# Changes to a nanobody modelled against a bacterial acyl carrier protein

The starting design was a 126-residue nanobody (VHH), modelled with all three CDRs resting against a bacterial acyl carrier protein. Both chains are numbered sequentially here, rather than by an antibody scheme.

Target sequence: MDEPLFAAIRRIAADVFGVPVDQITPASSHDSIENWDSIHHLNLVLSLEHAFSVQFEPEQIQQMLSIDLVVRQVREAMARRDAGTSR

Starting nanobody: EVQLQASGGGLVQAGGSLRLSCAASGRTRMITQMAWFRQAPGKEREFVTAIFLPTGSTSYTDSVKGRFTISRDNAKNTVYLEMNSLKPEDTAVYYCATSNSFDPSKPPTEEEYDYWGQGTQVTVSS

Predicted structure:
Amino acid sequence: MDEPLFAAIRRIAADVFGVPVDQITPASSHDSIENWDSIHHLNLVLSLEHAFSVQFEPEQIQQMLSIDLVVRQVREAMARRDAGTSR
Amino acid sequence: EVQLQASGGGLVQAGGSLRLSCAASGRTRMITQMAWFRQAPGKEREFVTAIFLPTGSTSYTDSVKGRFTISRDNAKNTVYLEMNSLKPEDTAVYYCATSNSFDPSKPPTEEEYDYWGQGTQVTVSS
Repeated sequence: MDEPLFAAIRRIAADVFGVPVDQITPASSHDSIENWDSIHHLNLVLSLEHAFSVQFEPEQIQQMLSIDLVVRQVREAMARRDAGTSR
Repeated sequence: EVQLQASGGGLVQAGGSLRLSCAASGRTRMITQMAWFRQAPGKEREFVTAIFLPTGSTSYTDSVKGRFTISRDNAKNTVYLEMNSLKPEDTAVYYCATSNSFDPSKPPTEEEYDYWGQGTQVTVSS
């Protein structure tokens, strides 16, 4: 788990879901966060795309089932972004 | 587990109107799409319309465009189908279905829908 990346994602998720940052853990999911519904899930995705200058494929969005999986998908998207702009 | 209740069907003359309702209950937080399908006697079930709940984007099969409208109640997991200018060819059992897929650019086939209601009969007399 990338600690700086997790910390940034944690803050974004807390803001989107309207919960204290301390309540967000790697295991946090739509089952453990009451406000994590399909509308807030899309808002989280859009916030992550903005914060990290990435775009997610629908399959990646579907796989964001918990915060640790969100971190994984962001890391993978950043790697694709960097590979596509590498010179 | 999602339970779906479709209602509002009935008998109507050609040119008439009906409004169908589909209410979802149970584990509804991750529902992303709600759709209507229909099945006429002796025919395969066919897609009618769907709504992508996070954005409100809709899609319709060609035979109902301009006559049918899908809408949602944002406070409830309920969608409606307003059916106008009804034709005898619209006679069918209408089923509602839900999906958790976040791919709004592809109307799902019935195989991509996870939960199905019991259906409501619409009969359009000539």

CDR1 lay along a target loop rich in acidic residues. Binder R27 formed a salt bridge with target D31, and binder R29 formed another with E34 while hydrogen-bonding to the target backbone. Binder M30 leaned against target H30 and H41, and the backbone of binder I31 hydrogen-bonded to target S38.

The other CDRs covered the neighbouring helical surface. In CDR2, P54 rested on target S38 and L42. In CDR3, F102 lay against target S38, H41 and I61, D103 met target P58, and the backbones of N100 and F102 hydrogen-bonded to target Q62.

All the structures and outcomes described here are model predictions, and none has been tested experimentally. Each design was built on, and compared with, the best one up to that point, called the working design.

## T32A

Binder T32, in CDR1, only grazed target S38. Changing it to alanine left a binder predicted to be about as good. Alanine kept the same faint contact, suggesting that the threonine's hydroxyl and methyl groups contributed little. The starting sequence remained the working design.

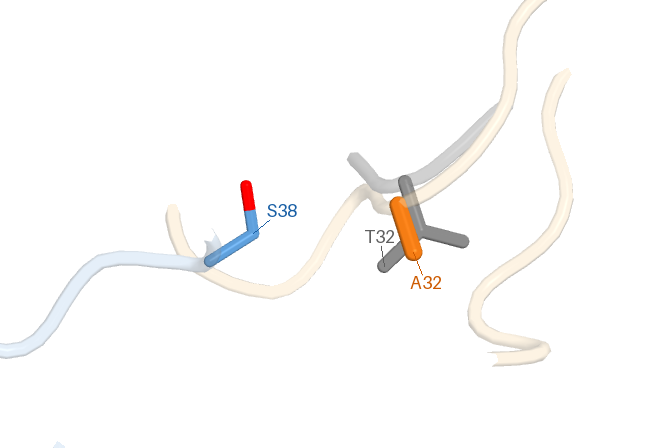
T32A beside target S38, with the old side chain in gray, the new one in orange and target residues in blue. In every panel, a dashed line is a polar contact in that particular model; the text goes by what most predictions agree on, which may be fewer bonds.

## R29L

Binder R29 hydrogen-bonded to the backbone of target H30 and E34, lay against E34 and D37, and paired with the charge of E34. Its own backbone bonded to that of target S38. With leucine here, predicted binding suffered, and the change was dropped.

The variant could not be placed reliably on the target. Leucine keeps some of arginine's hydrocarbon bulk but has neither its charge nor its side-chain hydrogen-bond donors, which this loop probably needed.

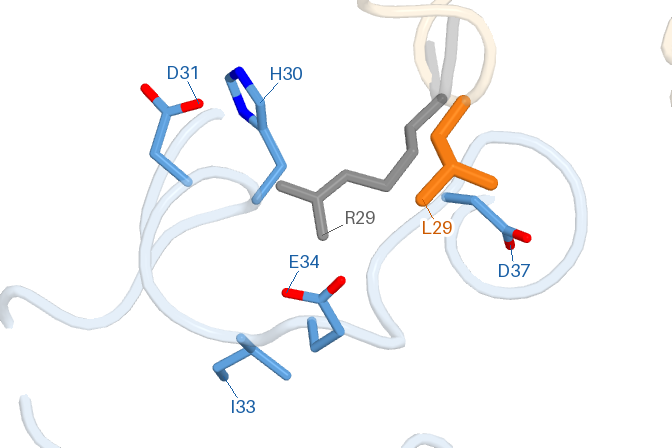
R29L laid onto the earlier design's pose, near target H30, D31, I33, E34 and D37.

## R29P

The same arginine, with its side chain in the target loop and its backbone bonded to target S38, was changed to proline. The calculations classed this as affinity-reducing and yielded no dependable pose. Proline lacks the guanidinium group, and it also removes the backbone NH and constrains the loop, so it may have disturbed both kinds of interaction. R29 stayed.

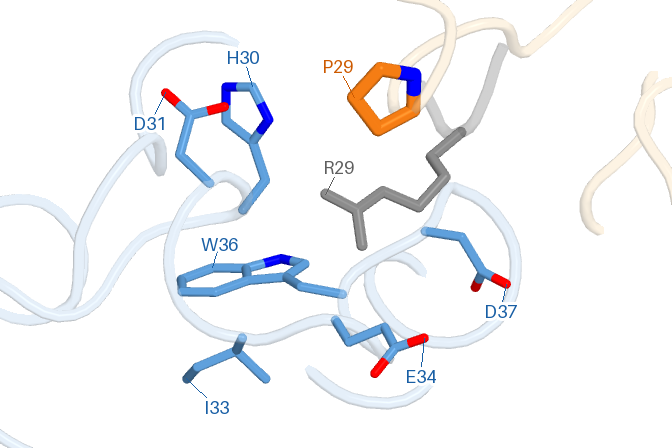
R29P with target H30, D31, I33, E34, W36 and D37.

## R29I and I31V

This design replaced the loop-binding R29 with isoleucine and shortened binder I31, whose backbone bonded to target S38, to valine. Our calculations indicated that the pair disfavored complex formation, and it was set aside.

Its position on the target was uncertain. Valine could in principle keep a backbone hydrogen bond, which makes the missing arginine the likelier cause, although the two changes were not separated.

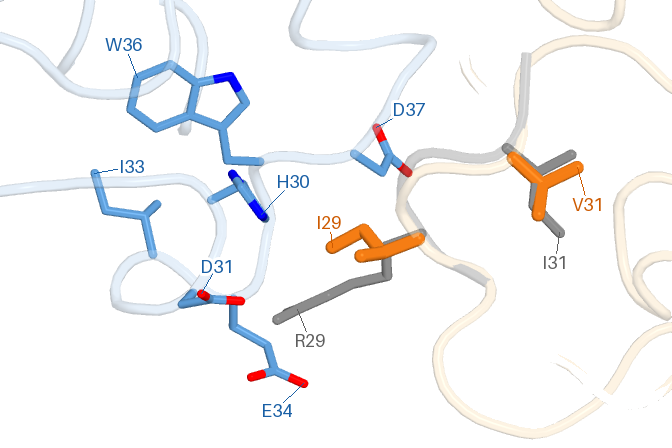
R29I and I31V laid onto the earlier design's pose, near target H30, D31, I33, E34, W36 and D37.

## P107S

Binder P107 sat in CDR3 without lasting contact with the target. With serine introduced there, binding was predicted to improve, and this became the working design.

Serine made no steady contact either, and the backbone hydrogen bond from binder N100 to target Q62 disappeared, so the contacts did not explain the gain. Removing a proline may have let CDR3 settle differently.

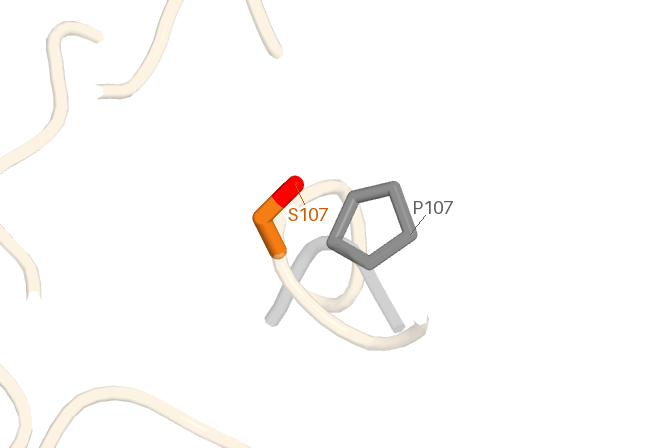
P107S, with no target residue close enough to be drawn.

## R29T and F102L

In the working design, binder R29 now bonded to the backbone of target H30, I33 and E34, while F102 lay against target H41, P58, I61 and Q62. Changing them to threonine and leucine left a much weaker predicted binder, which was not kept.

No trustworthy pose emerged. Threonine is polar but probably too short to reach arginine's partners, and leucine offers less surface than an aromatic ring. Either loss could have contributed.

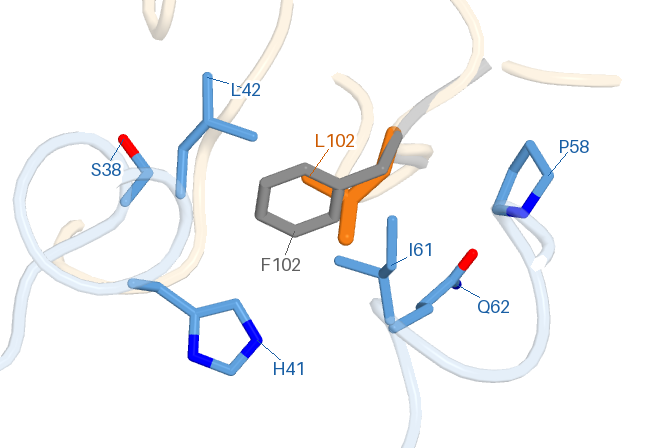
F102L laid onto the earlier design's pose, near target S38, H41, L42, P58, I61 and Q62.

## R29I and T55S

Here R29, still bonded to the target loop, became isoleucine, and binder T55, which brushed target L42 from CDR2, became serine. Predicted binding suffered badly, and neither change went forward.

The model again failed to settle on a pose. Losing arginine's hydrogen bonds fitted the earlier results at position 29, though a cost from T55S could not be excluded.

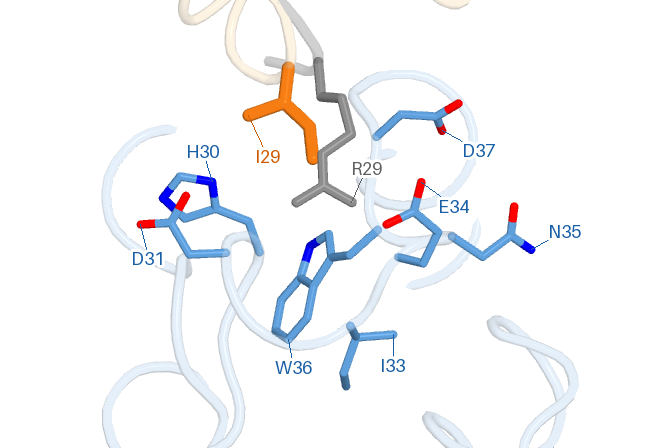
R29I laid onto the earlier design's pose, near target H30, D31, I33, E34, N35, W36 and D37.

## F102W and E112G

Binder F102, lying against target H41, P58, I61 and Q62, was enlarged to tryptophan. Binder E112, a CDR3 residue without a steady target contact, became glycine. The pair was predicted to be strongly affinity-enhancing and entered the working design.

W102 kept the phenylalanine's partners and also reached target S38 and L42, while binder M30 lost contact with target H41. G112 stayed clear of the target. The broader indole plausibly covered the helical surface better, but removing a negative charge could also have helped against an acidic target, and this design could not apportion the credit.

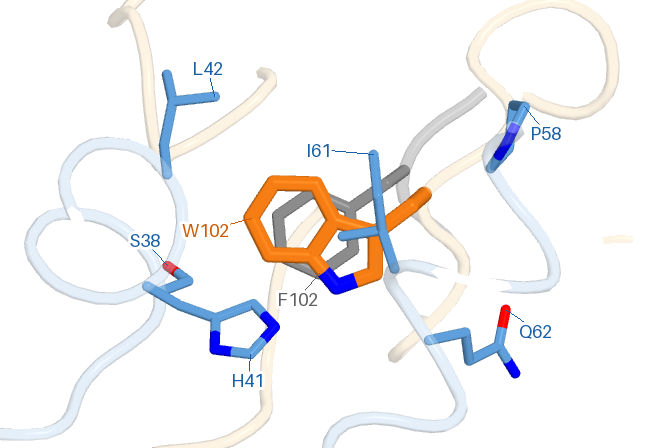
F102W with target S38, H41, L42, P58, I61 and Q62.

## N100Y

Binder N100, in CDR3, by now made only glancing contact with target Q62. Our calculations indicated that changing it to tyrosine disfavored complex formation, so the working design kept asparagine.

Y100 likewise only skimmed Q62, and binder M30 gained contacts with target D37 and H41. Nothing in those contacts accounted for the decline.

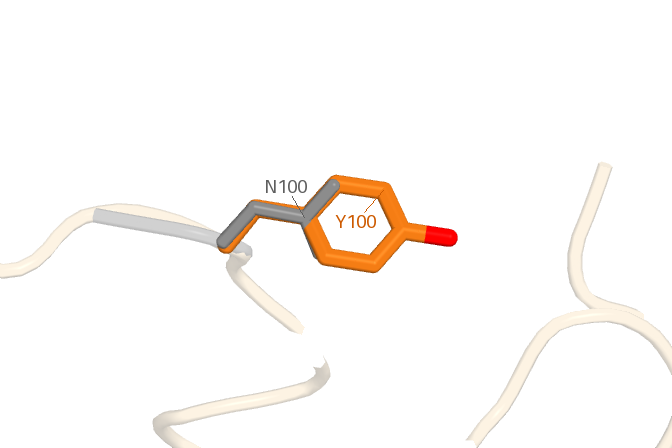
N100Y, with no target residue close enough to be drawn.

## R27Y and T32V

Binder R27, the salt-bridge partner of target D31, became tyrosine, and T32, at the edge of target S38, became valine. With both introduced, binding was expected to weaken greatly, and the design was discarded.

Y27 still hydrogen-bonded to D31, and V32 still grazed S38. A neutral hydrogen bond was probably a poor substitute for the charge pair. However, the earlier tolerance of alanine at position 32 did not establish that a branched valine was harmless.

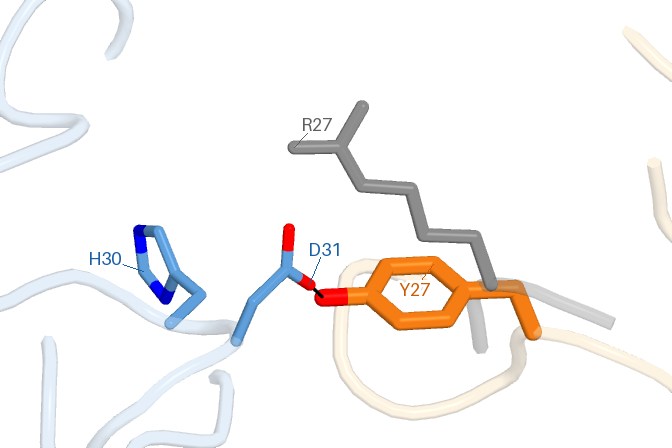
R27Y beside target H30 and D31.

## Q33Y and N100Y

Binder Q33, in CDR1, had no persistent target contact, and N100 lightly touched target Q62. Changing both to tyrosine left a stronger predicted binder, which became the working design.

Y33 stayed off the target and Y100 remained marginal. The differences appeared elsewhere: binder M30 gained contacts with target W36, D37 and H41, while R29 no longer lay against the target's E34, though it kept its hydrogen bond to that backbone.

Since N100Y alone had been unfavorable, adding Q33Y made the difference, perhaps by reshaping how the CDRs sat together. Q33Y was not tried alone, so it was unclear whether it needed Y100.

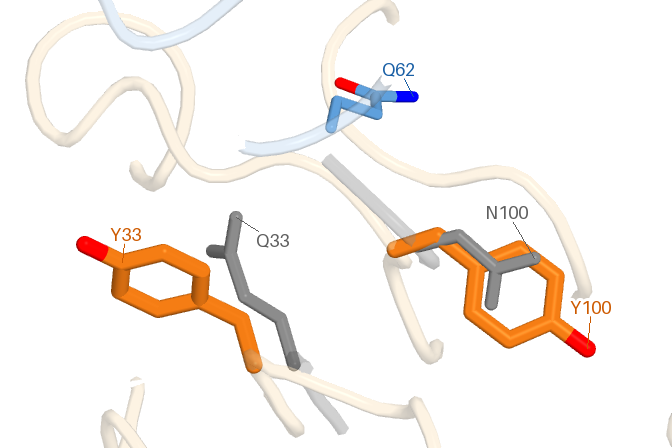
N100Y and Q33Y, with target Q62.

## W102Y

Binder W102 spanned target S38, H41, L42, P58, I61 and Q62. On changing it to tyrosine, predicted binding suffered, and tryptophan was retained.

Y102 held on to H41, P58 and I61 but lost S38, L42 and Q62. Binder R29 regained its close contact with target E34, evidently without making up the difference. A single ring seemed a poorer fit to this patch than the indole.

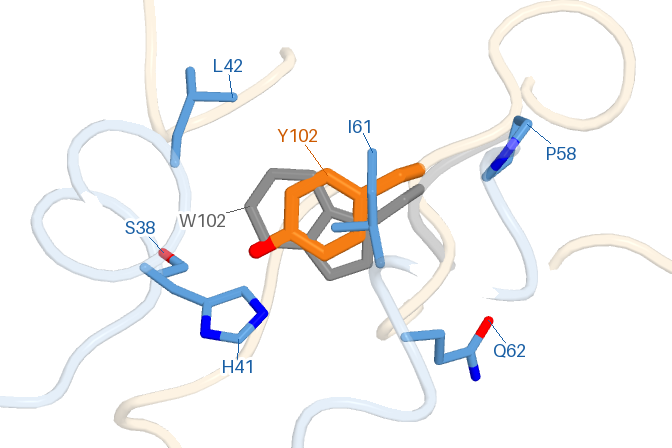
W102Y with target S38, H41, L42, P58, I61 and Q62.

## W102F

The same tryptophan, stretched across the helical patch, was returned to phenylalanine. The calculations classed this as strongly affinity-reducing, and it was not adopted.

F102 touched only target H41 and I61, although binder P54 picked up target I39. Because G112 was still present, this reversal isolated position 102 and supported the idea that tryptophan had supplied much of the earlier gain from F102W and E112G.

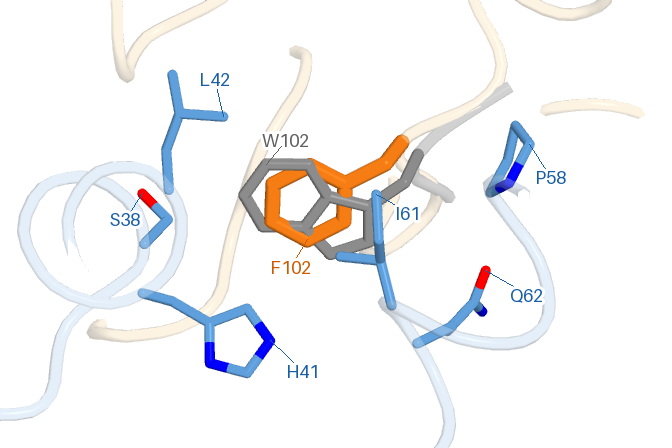
W102F with target S38, H41, L42, P58, I61 and Q62.

## W102L and D103E

W102 on the helical patch became leucine, and its neighbour D103 became glutamate. The aspartate had rested on target P58, close to the like charge of target E59. Our calculations indicated that these changes strongly disfavored complex formation, so both were dropped.

The complex had no well-defined pose. Leucine probably covered too little of the patch, and glutamate preserved the negative charge on a longer side chain, with an effect that could not be separated out.

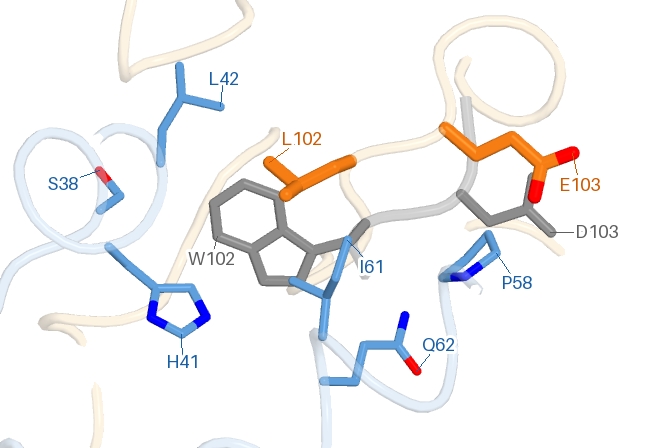
W102L and D103E with target S38, H41, L42, P58, I61 and Q62.

## D103G

Binder D103, against target P58 and near E59, was reduced to glycine. With this change, binding was predicted to weaken, and aspartate stayed.

G103 scarcely reached P58, though the backbone of binder W102 gained a hydrogen bond to target Q62. Any relief of charge repulsion was apparently outweighed by the lost contact or by the flexibility that glycine brings to a loop.

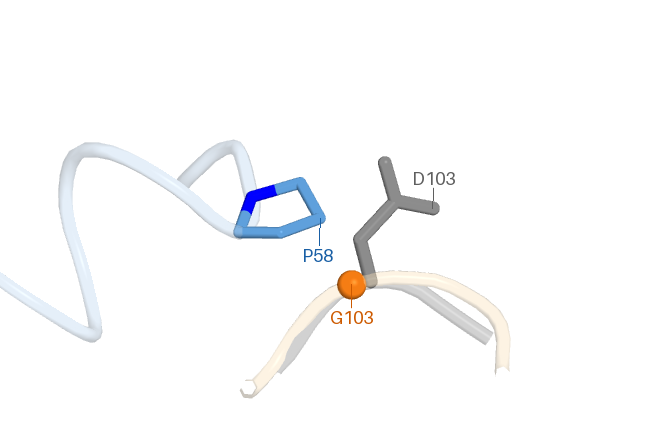
D103G beside target P58.

## P54V and W102Y

Binder P54, resting on target S38 and L42, became valine, while W102 on the helical patch became tyrosine. Together they left a far weaker predicted binder, and the working design was unchanged.

V54 kept the proline's partners and added target I39. Y102 hydrogen-bonded to the backbone of target S38 and touched H41, L42, P58, I61 and Q62. These ample contacts did not explain the loss. The pair fared worse than W102Y alone, hinting that proline's rigidity helped CDR2, at least alongside Y102.

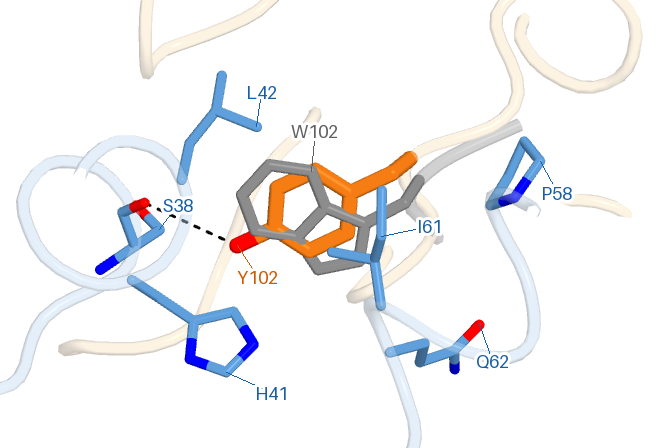
W102Y with target S38, H41, L42, P58, I61 and Q62.

## R29H and W102I

Binder R29, bonded to the backbone of target H30 and E34 and lying against D37, became histidine. W102, covering the helical patch, became isoleucine. Predicted binding suffered severely, and the pair was rejected.

No convincing pose was found. Histidine is shorter than arginine and mostly uncharged at neutral pH, and isoleucine lacks the indole's broad face, so both sides of the interface may have loosened.

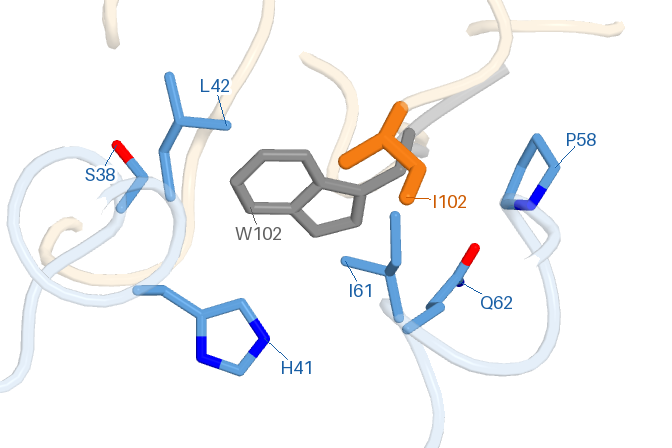
W102I laid onto the earlier design's pose, near target S38, H41, L42, P58, I61 and Q62.

## R27H and M30H

Binder R27 was paired with target D31, and binder M30 nestled among target H30, W36, D37, S38 and H41. Both became histidine. The design was predicted to be strongly affinity-reducing and was not carried forward.

It could not be positioned with confidence. Histidine would be an unreliable salt-bridge partner, and its rigid, polar ring might not fit where a flexible methionine had, but neither change was examined alone.

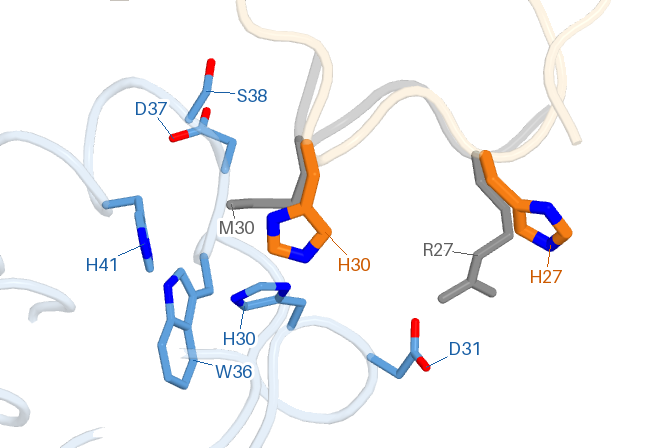
M30H and R27H laid onto the earlier design's pose, near target H30, D31, W36, D37, S38 and H41.

## T55W and D103W

Binder T55, just touching target L42, and D103, against target P58 and near E59, both became tryptophan. Our calculations indicated that this strongly disfavored complex formation, and neither was kept.

W55 lay against L42, W103 met P58 and E59, and binder R29 regained close contact with target E34. The added contacts gave no explanation for the decline. Bulky rings at the rim may have strained the loops, though neither change could be singled out.

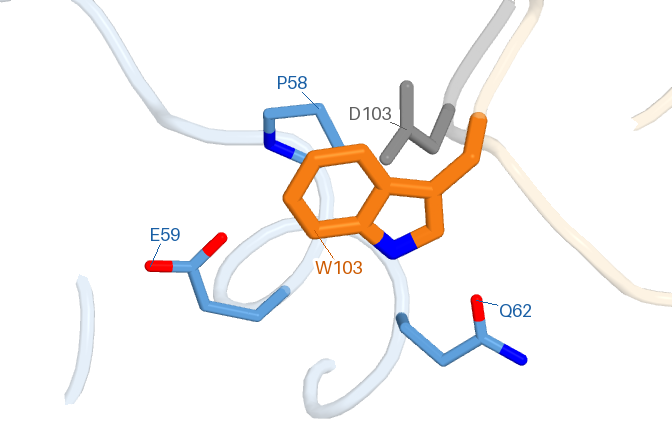
D103W with target P58, E59 and Q62.

## The best design and what the target favored

The best design carried Q33Y, N100Y, F102W, P107S and E112G. It was predicted to bind far better than the start, with a confidently modelled interface.

Final nanobody: EVQLQASGGGLVQAGGSLRLSCAASGRTRMITYMAWFRQAPGKEREFVTAIFLPTGSTSYTDSVKGRFTISRDNAKNTVYLEMNSLKPEDTAVYYCATSYSWDPSKSPTEEGYDYWGQGTQVTVSS

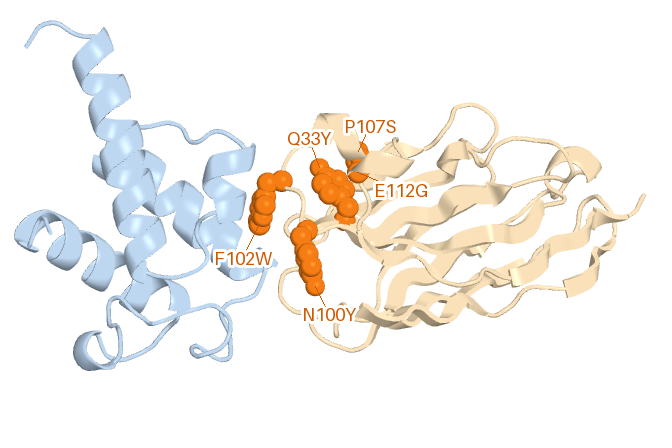
The whole final complex, with the target in pale blue, the binder in pale orange and side chains differing from the start as orange spheres.

On the target's acidic loop, the predictions favored long, positively charged donors: binder R29 reaching the backbone of target H30 and E34, and R27 pairing with target D31. Every design lacking either arginine fared worse, though only R29 was changed alone. Beside them, the favored design kept a flexible, hydrophobic M30 against target H30, W36, D37, S38 and H41, and backbone bonds from binder R29 and I31 to target S38.

On the helical patch formed by target S38, H41, L42, P58, I61 and Q62, the predictions favored a broad aromatic face at binder position 102, with tryptophan ahead of tyrosine and phenylalanine. They also supported keeping D103 against target P58 despite nearby E59 and, less directly, P54 against target S38 and L42. Away from the main contacts, they favored S107 and the pairing of Y33 with Y100, for reasons that remained uncertain.

The predictions argued against replacing the CDR1 arginines, shrinking W102, stripping position 103 to glycine, or putting tryptophans at both 55 and 103. Extra contacts alone were no assurance of better predicted binding.